The target was cytochrome ubiquinol oxidase subunit II from an unclassified Bradyrhizobium.

Target sequence: MAGTGQPLKIQVVSLDWKWLFIYPDQRIASVNTVTVPVGAPLQFELTSSSVMNAFFIPQLGSMIYTMNGMVTRLQLRADNEGAYRGLSTHFSGDGFPGMLFDVNVVSQLAFADWAKRGAASNQLLNIDSYAKLARQSVGDARTTYRLEDPLLFQAVATQHIPAAPGPSLDREAEVSPRSR

Starting binder: SEEETKKKIERILEQALEDAKYVKKELPKELARKVIEQSVETVVEIVRRFQHPKADELLKVFKEKIEKLLEEN

Modelled complex:
């Protein structure tokens, strides 16, 4: 159901142990945060970089799995501005409790301004920077990227970019916050 | 191997049951049921992609556990 016009497309990739959100029409992406306009129909397409995950936003009453080599789909609408919490509900290793993301529901004008700033970002998301994101880590900074490759999601979902190694018992990635 | 694949399916189903318990705890009863039922459809699709000869048997047990969970208060 369209509330304010055309649906907003958001492509989600679950990583170890973080969330990547790609906005193909706005040419931006974000890590561990997703910003959406209030009242707009949201069309999520979801995959995983490696292991199965569960994408859940309790306050919006929806959950869906992510799986490498598969695209799942979820349609939502957030009717009230505010900040909500998203999380993974599917255990994926030691960093699983830290797989949280912010859901920011804002006015249409604020969304447009945010998207414009993101599209001008010096932080680029391309195949090389994606490969770095796909390495396991926890506590990653919330970052907005300019999307350089609009077909990145499809490359991950079709396994043209091979599955990432997945989580390991090596905890070196989990101590990176010390060097802030 | 076929045995490794079976164990992977079992782990997926065990975790999916725990996910359903979490959803039931976090959402109102009617909404939780809808979300859980939708998630079961996705789990069936995921498990069947492995093309394991025991997949339907494993899914039957899983669905019975989900039904029991949804019947609890």
């Amino acid at each position: 159901m369209a509330g304010t016009g055309q649906p907003l497309k958001i492509q989600v990739v679950s990583l170890d142990w973080k969330w990547l959100f790609i906005y193909p029409d706005q040419r931006i992406a974000s890590v561990n945060t997703v910003t959406v306009p209030v009242g707009a129909p949201l069309q999520f397409e979801l995959t995983s970089s490696s292991v199965m995950n569960a994408f859940f936003i309790p306050q919006l009453g929806s959950m869906i799995y992510t799986m490498n080599g598969m695209v799942t789909r979820l349609q939502l609408r957030a009717d009230n501005e505010g900040a909500y919490r998203g999380l993974s509900t599917h255990f994926s290793g030691d960093g699983f409790p830290g797989m949280l993301f912010d859901v920011n529901v804002v006015s249409q004008l604020a969304f447009a301004d945010w998207a414009k700033r993101g599209a001008a970002s010096n932080q680029l998301l391309n195949i090389d920077s994606y490969a770095k994101l796909a390495r396991q880590s926890v506590g990653d900074a919330r970052t907005t990227y300019r999307l350089e490759d609009p077909l990145l999601f499809q490359a991950v979902a079709t396994q043209h970019i091979p599955a990432a190694p997945g989580p390991s018992l090596d905890r070196e990635a989990e101590v990176s916050p010390r060097s802030r | 191997s076929e045995e490794e694949t079976k164990k992977k399916i079992e782990r997926i189903l065990e975790q999916a049951l725990e996910d359903a318990k979490y959803v039931k705890k976090e959402l109102p009863k009617e909404l939780a049921r809808k979300v859980i039922e939708q998630s079961v459809e996705t789990v069936v699709e995921i498990v069947r992609r492995f093309q394991h000869p025991k997949a339907d048997e494993l899914l039957k047990v899983f669905k019975e556990k989900i039904e029991k969970l949804l019947e609890e208060n």

All structures and binding outcomes here were computed predictions, not measurements.

Round 1 tried I12A/A16L/I46T, which was likely a setback for binding. Neither the starting binder nor this variant was placed on the target with confidence, so there were no contacts to explain the drop.

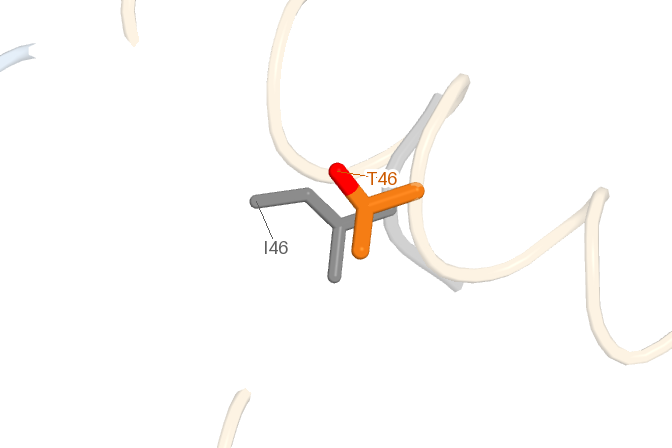
I46T, with the old binder laid onto the new pose, the old side chain gray and the new orange; target residues, blue in close-ups, are too distant to be drawn. The close-ups each come from a single predicted structure, whose polar contacts are dashed; the text counts only contacts that most of the models share.

Given V43L in round 2, the variant was expected to surpass the starting binder, and it became the working design. The binder now had a credible pose, with Leu43 in its second helix resting on the target's Tyr65. Leucine's extra reach probably let it meet that aromatic ring.

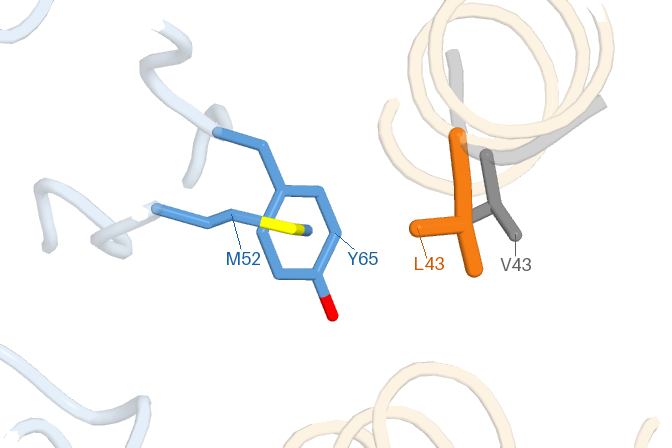
V43L beside target Met52 and Tyr65.

The I12L/Y22F/R49G mutant of round 3 was predicted to bind far less avidly than the working design. The binder's Ile12 had lain against target Met52, Tyr22 against target Phe56, Leu87 and Thr89, and Arg49 had grazed target Gly69 and Met70. The variant had no reliable pose. Losing the tyrosine hydroxyl or putting flexible glycine in a helix could each have hurt.

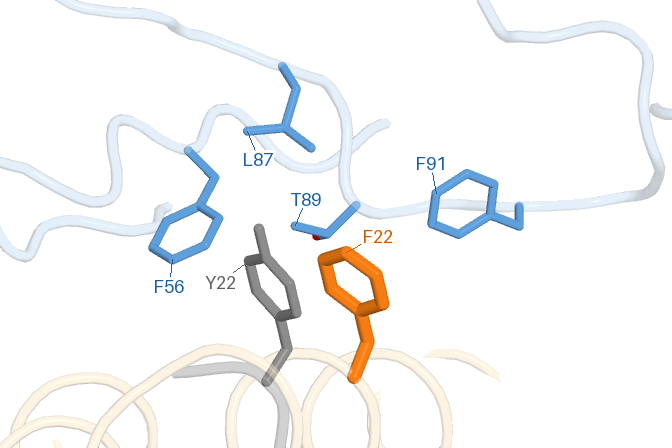
Y22F with target Phe56, Leu87, Thr89 and Phe91.

Round 4's D19F/V23M/I46G was likely a major setback, and it left the pose uncertain. The binder's Asp19 had hydrogen-bonded to target Tyr65 and His90, which a phenylalanine side chain cannot do. Its Val23 had touched target Phe56 and Met63, while Ile46 had nestled among target Met52, Tyr65, Met67 and Met70, where glycine offers no side chain. Any of these changes could have been responsible.

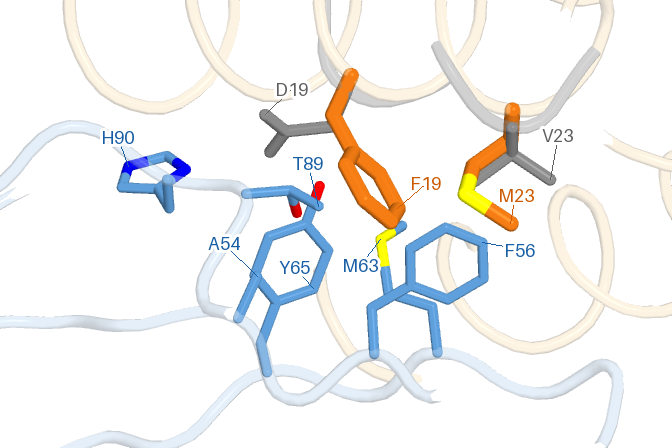
D19F and V23M laid onto the earlier pose, near target Phe56, Met63, Tyr65 and His90.

With V23A/E26D/I46V in round 5, the variant was expected to fall far short of the working design. No dependable pose remained. The binder's Glu26 had made no lasting contact, so suspicion fell on positions 23 and 46, where smaller side chains may have left hydrophobic surface poorly covered.

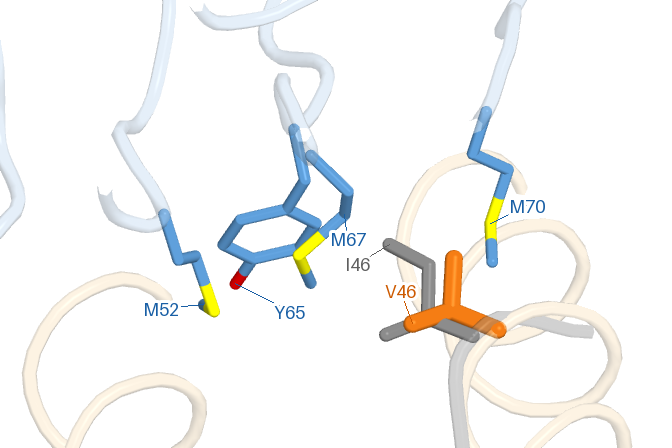
I46V among target Met52, Tyr65, Met67 and Met70.

Round 6's E4A/V35T/T42S mutant was predicted to bind much more avidly, and it became the working design. Binder Thr35 kept valine's contacts with target Gly61, Ser62 and Met63, reached Phe56, and hydrogen-bonded to the Gly61 backbone. Binder Ser42 stayed on target Ile64, gave up Thr72 and hydrogen-bonded to the Tyr65 backbone. The binder's Ser39 also gained contact with target Met63, while position 4 remained off the interface. Small hydroxyl side chains plausibly suited the accessible backbone of this target strand, though no change was tested alone.

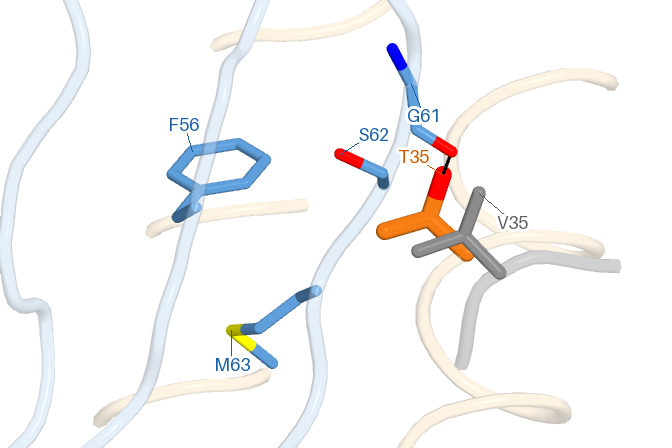
V35T against target Phe56, Gly61, Ser62 and Met63.

In round 7, D19M/S42N/R49F was likely a large step backward. The variant could not be placed reliably. Methionine could not reproduce binder Asp19's hydrogen bonds, asparagine may have been too big for Ser42's spot by the target backbone, and phenylalanine replaced the flexible Arg49 on target Met70. Their effects could not be separated.

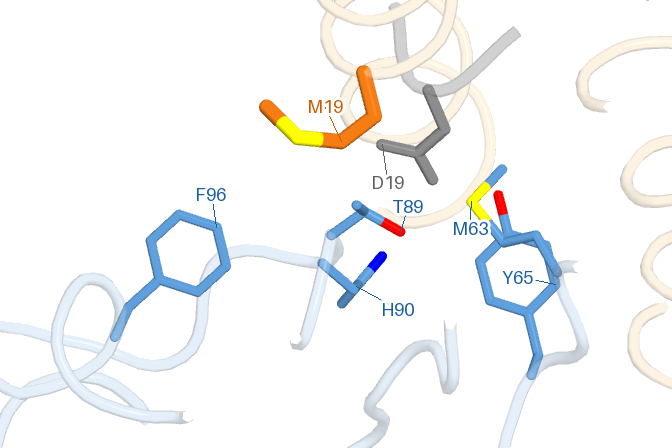
D19M near target Met63, Tyr65, Thr89 and His90.

Given I46L in round 8, the variant was expected to trail the working design badly. Binder Ile46 had touched target Met52, Tyr65, Met67, Met70 and Thr72, but leucine kept only Met70 and Thr72. Farther along the helix, Thr35 lost target Met63 and Ser39 lost target Tyr65. Since the two side chains are isomers, this pointed to shape: isoleucine's branch near the backbone apparently helped seat the helix.

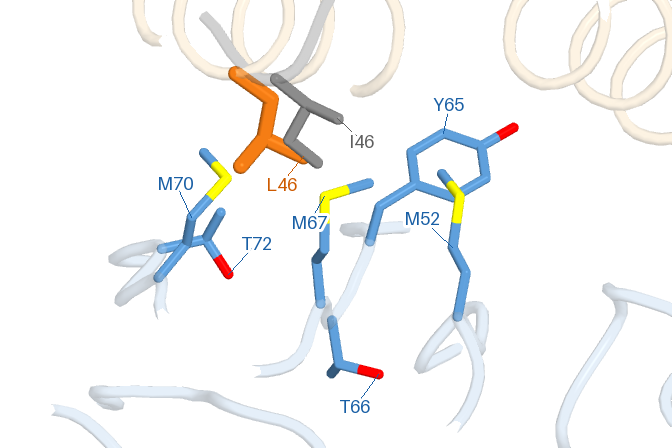
I46L with target Met52, Tyr65, Met67, Met70 and Thr72.

The L27Q/E45L/I46F mutant of round 9 was predicted to bind far more weakly. Binder Phe46 held target Met52, Met67 and Met70 but lost Tyr65 and Thr72, and Leu45, like the glutamate before it, only brushed target Met70. In the binder's loop, Gln27 stayed on target Phe56 and traded packing on Pro58 for hydrogen bonds to the Pro58 and Gly61 backbones. Other contacts appeared too, but binder Leu31 and Thr35 both lost target Gly61, suggesting that the helix had shifted unfavorably.

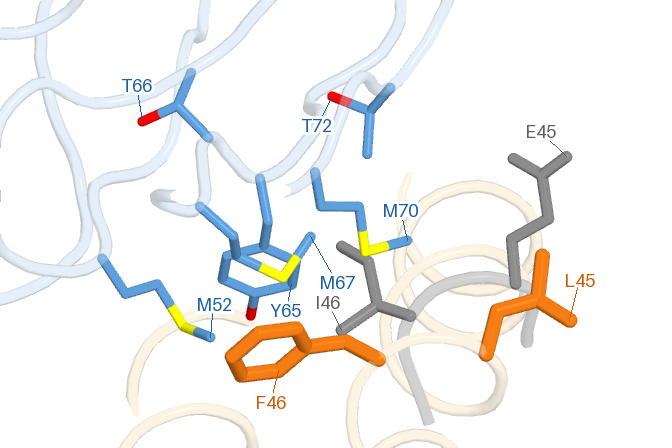
I46F and E45L near target Met52, Tyr65, Met67, Met70 and Thr72.

Round 10's L27Y/E45M/I46V was likely a severe setback. No trustworthy pose emerged. Binder Glu45 had been marginal, so the likelier causes were a bulky tyrosine where Leu27 had met target Phe56 and Pro58, or the shorter valine at 46, which had also featured in round 5.

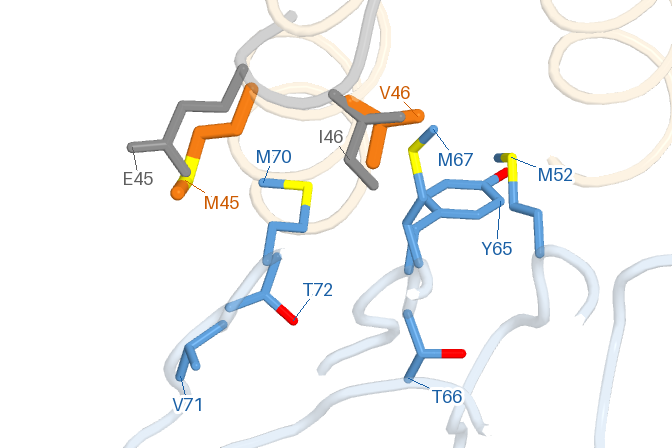
I46V and E45M near target Met52, Tyr65, Met67, Met70 and Thr72.

With S39M in round 11, the variant was expected to fall well below the working design. Methionine touched target Met63 and Tyr65 just as serine had, but binder Thr35, a helical turn away, lost Met63. The longer side chain probably propped the helix away from the strand.

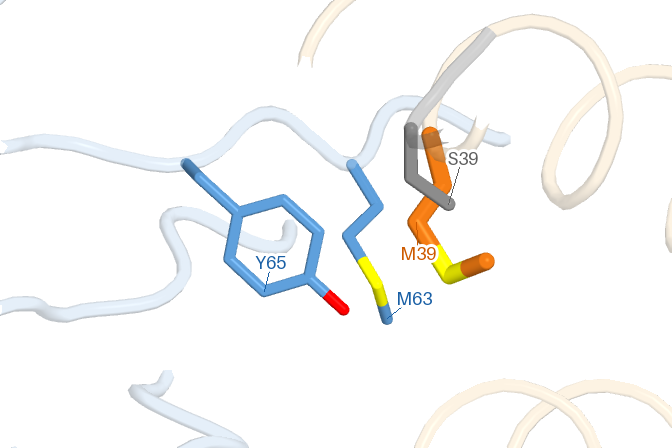
S39M facing target Met63 and Tyr65.

Round 12's I12M/V23F/R49D mutant was predicted to bind much less avidly. Its pose was unresolved. Phenylalanine may have crowded binder Val23's place against target Phe56 and Met63, and aspartate shortened and reversed the charge of the side chain by target Met70. The part played by I12M, next to target Met52, was unclear.

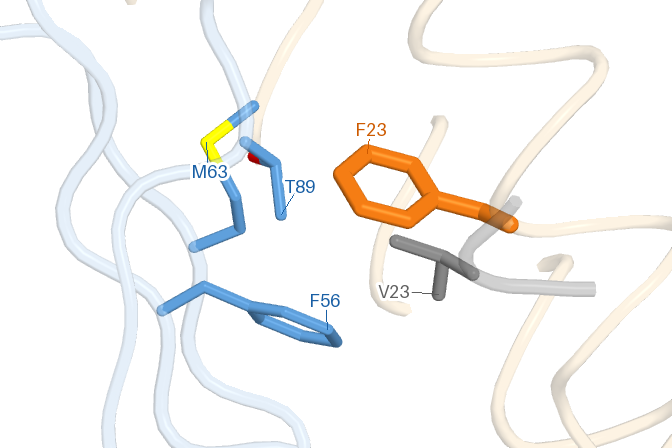
V23F beside target Phe56, Met63 and Thr89.

In round 13, S39W/R49L/F50I was likely a big loss. The binder had no convincing placement. Tryptophan at 39 fitted the crowding explanation from round 11, although replacing binder Arg49 and Phe50, which had rested on target Met70 and Met67 respectively, may also have mattered.

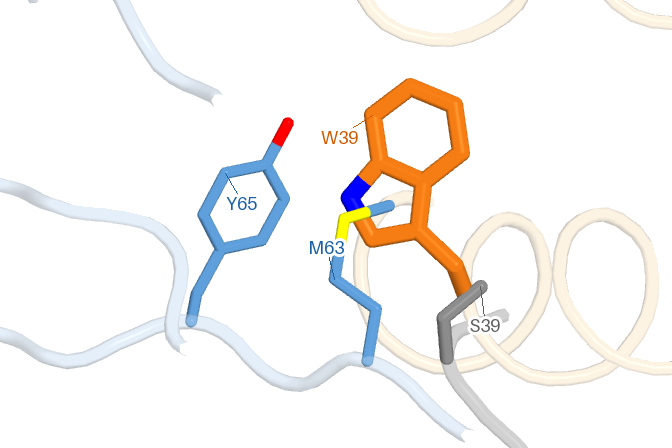
S39W facing target Met63 and Tyr65.

Given F50L in round 14, the variant was expected to roughly equal the working design, and it was not adopted. Binder Phe50 had leaned on target Met67, whereas leucine leaned on Met70. One hydrophobic contact in this target loop seemed about as useful as the other.

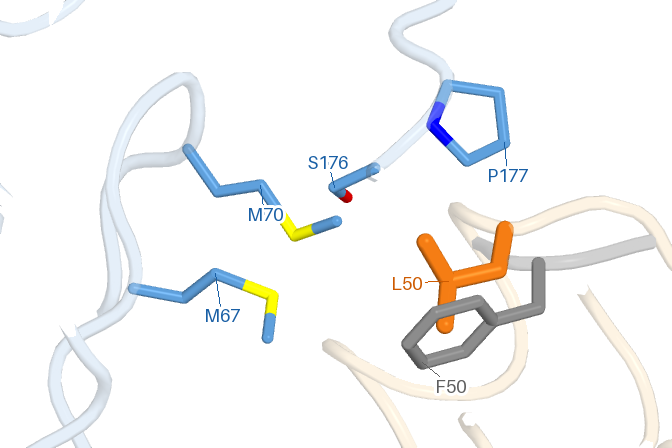
F50L with target Met67, Met70, Ser176 and Pro177.

The I12M/S39A/E71A mutant of round 15 was predicted to bind more avidly, and it became the working design. Binder Ala39 kept serine's contacts with target Met63 and Tyr65 and added a backbone-to-backbone hydrogen bond with Met63. Binder Met12 sat on target Met52 as isoleucine had, and position 71, in the third helix, stayed clear of the target. Small, helix-friendly alanine at 39 may have allowed a closer approach, but the credit belonged to the set.

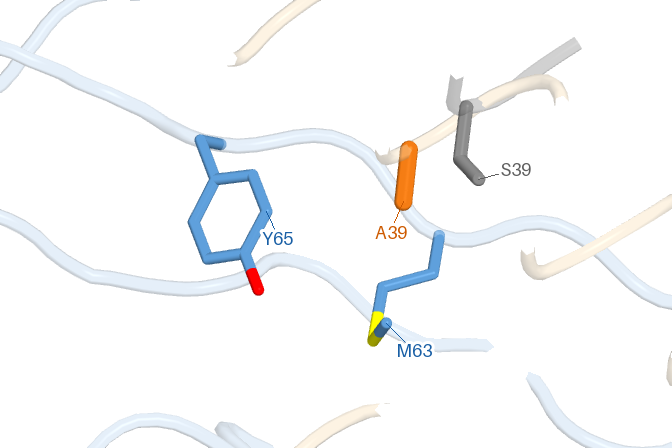
S39A facing target Met63 and Tyr65.

Round 16's E18D/F50Q/D56E was likely a setback. Binder positions 18 and 56 made no persistent target contact before or after, while Gln50 only skimmed the target Met67 that phenylalanine had packed against. Together with round 14, this suggested a preference for a hydrophobic side chain at 50, though aspartate could also have weakened the first helix.

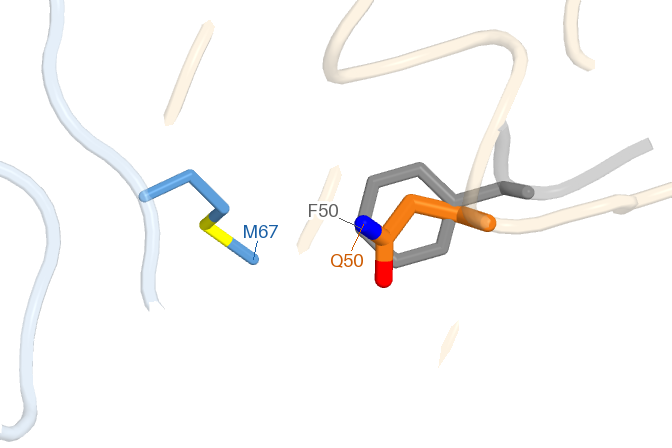
F50Q beside target Met67.

With A16F/Q38F/A39V in round 17, the variant was expected to lag far behind the working design. Its position on the target was uncertain. All three changes added bulk to the binder: Ala16 had just reached target Tyr65 and His90, Gln38 had lain on target Leu74, and Ala39 had sat close against target Met63 and Tyr65. Overcrowding was a reasonable guess.

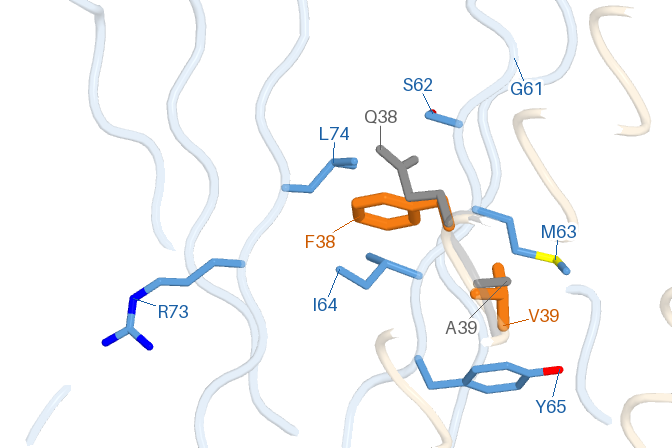
Q38F and A39V laid onto the earlier pose, near target Met63, Ile64, Tyr65 and Leu74.

Round 18's R11A/Y22E/A39M mutant was predicted to bind far less avidly. Binder Met39 still touched target Met63 and Tyr65 but lost the backbone hydrogen bond, and Glu22 gave up tyrosine's contacts with target Phe56 and Thr89. Binder Asp19 stopped packing on target His90 and Gln38 left target Leu74, while position 11 made no steady contact either way. Bulk at 39 and the missing ring at 22 probably both contributed.

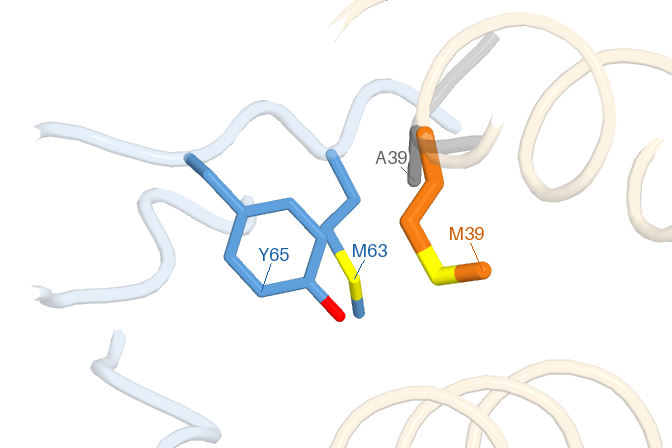
A39M facing target Met63 and Tyr65.

The best design overall came from round 15 and carried E4A/I12M/V35T/S39A/T42S/V43L/E71A. It had a confidently modelled interface and was predicted to bind far better than the starting binder.

Final sequence: SEEATKKKIERMLEQALEDAKYVKKELPKELARKTIEQAVESLVEIVRRFQHPKADELLKVFKEKIEKLLAEN

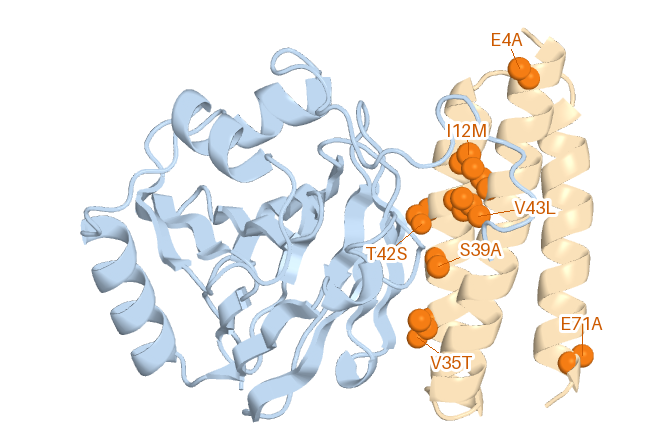
The final complex, with the target pale blue, the binder pale orange and side chains that differ from the start as orange spheres.

The predictions favored a binder helix lying close along the target strand from Gly61 to Tyr65. On the binder, that meant small side chains: Thr35 and Ser42 to hydrogen-bond with the target backbone, and Ala39 against target Met63. Leu43 covered target Tyr65, and Ile46 fitted among target Tyr65, Met67, Met70 and Thr72. Phenylalanine or leucine served at 50.

The favored designs also kept binder Asp19 for hydrogen bonds to target Tyr65 and His90, Tyr22, Val23 and Leu27 around target Phe56, and Arg49 on target Met70, although these were only ever changed alongside other positions. The clearest things the predictions argued against were bulk at 39 and replacing Ile46, even with leucine.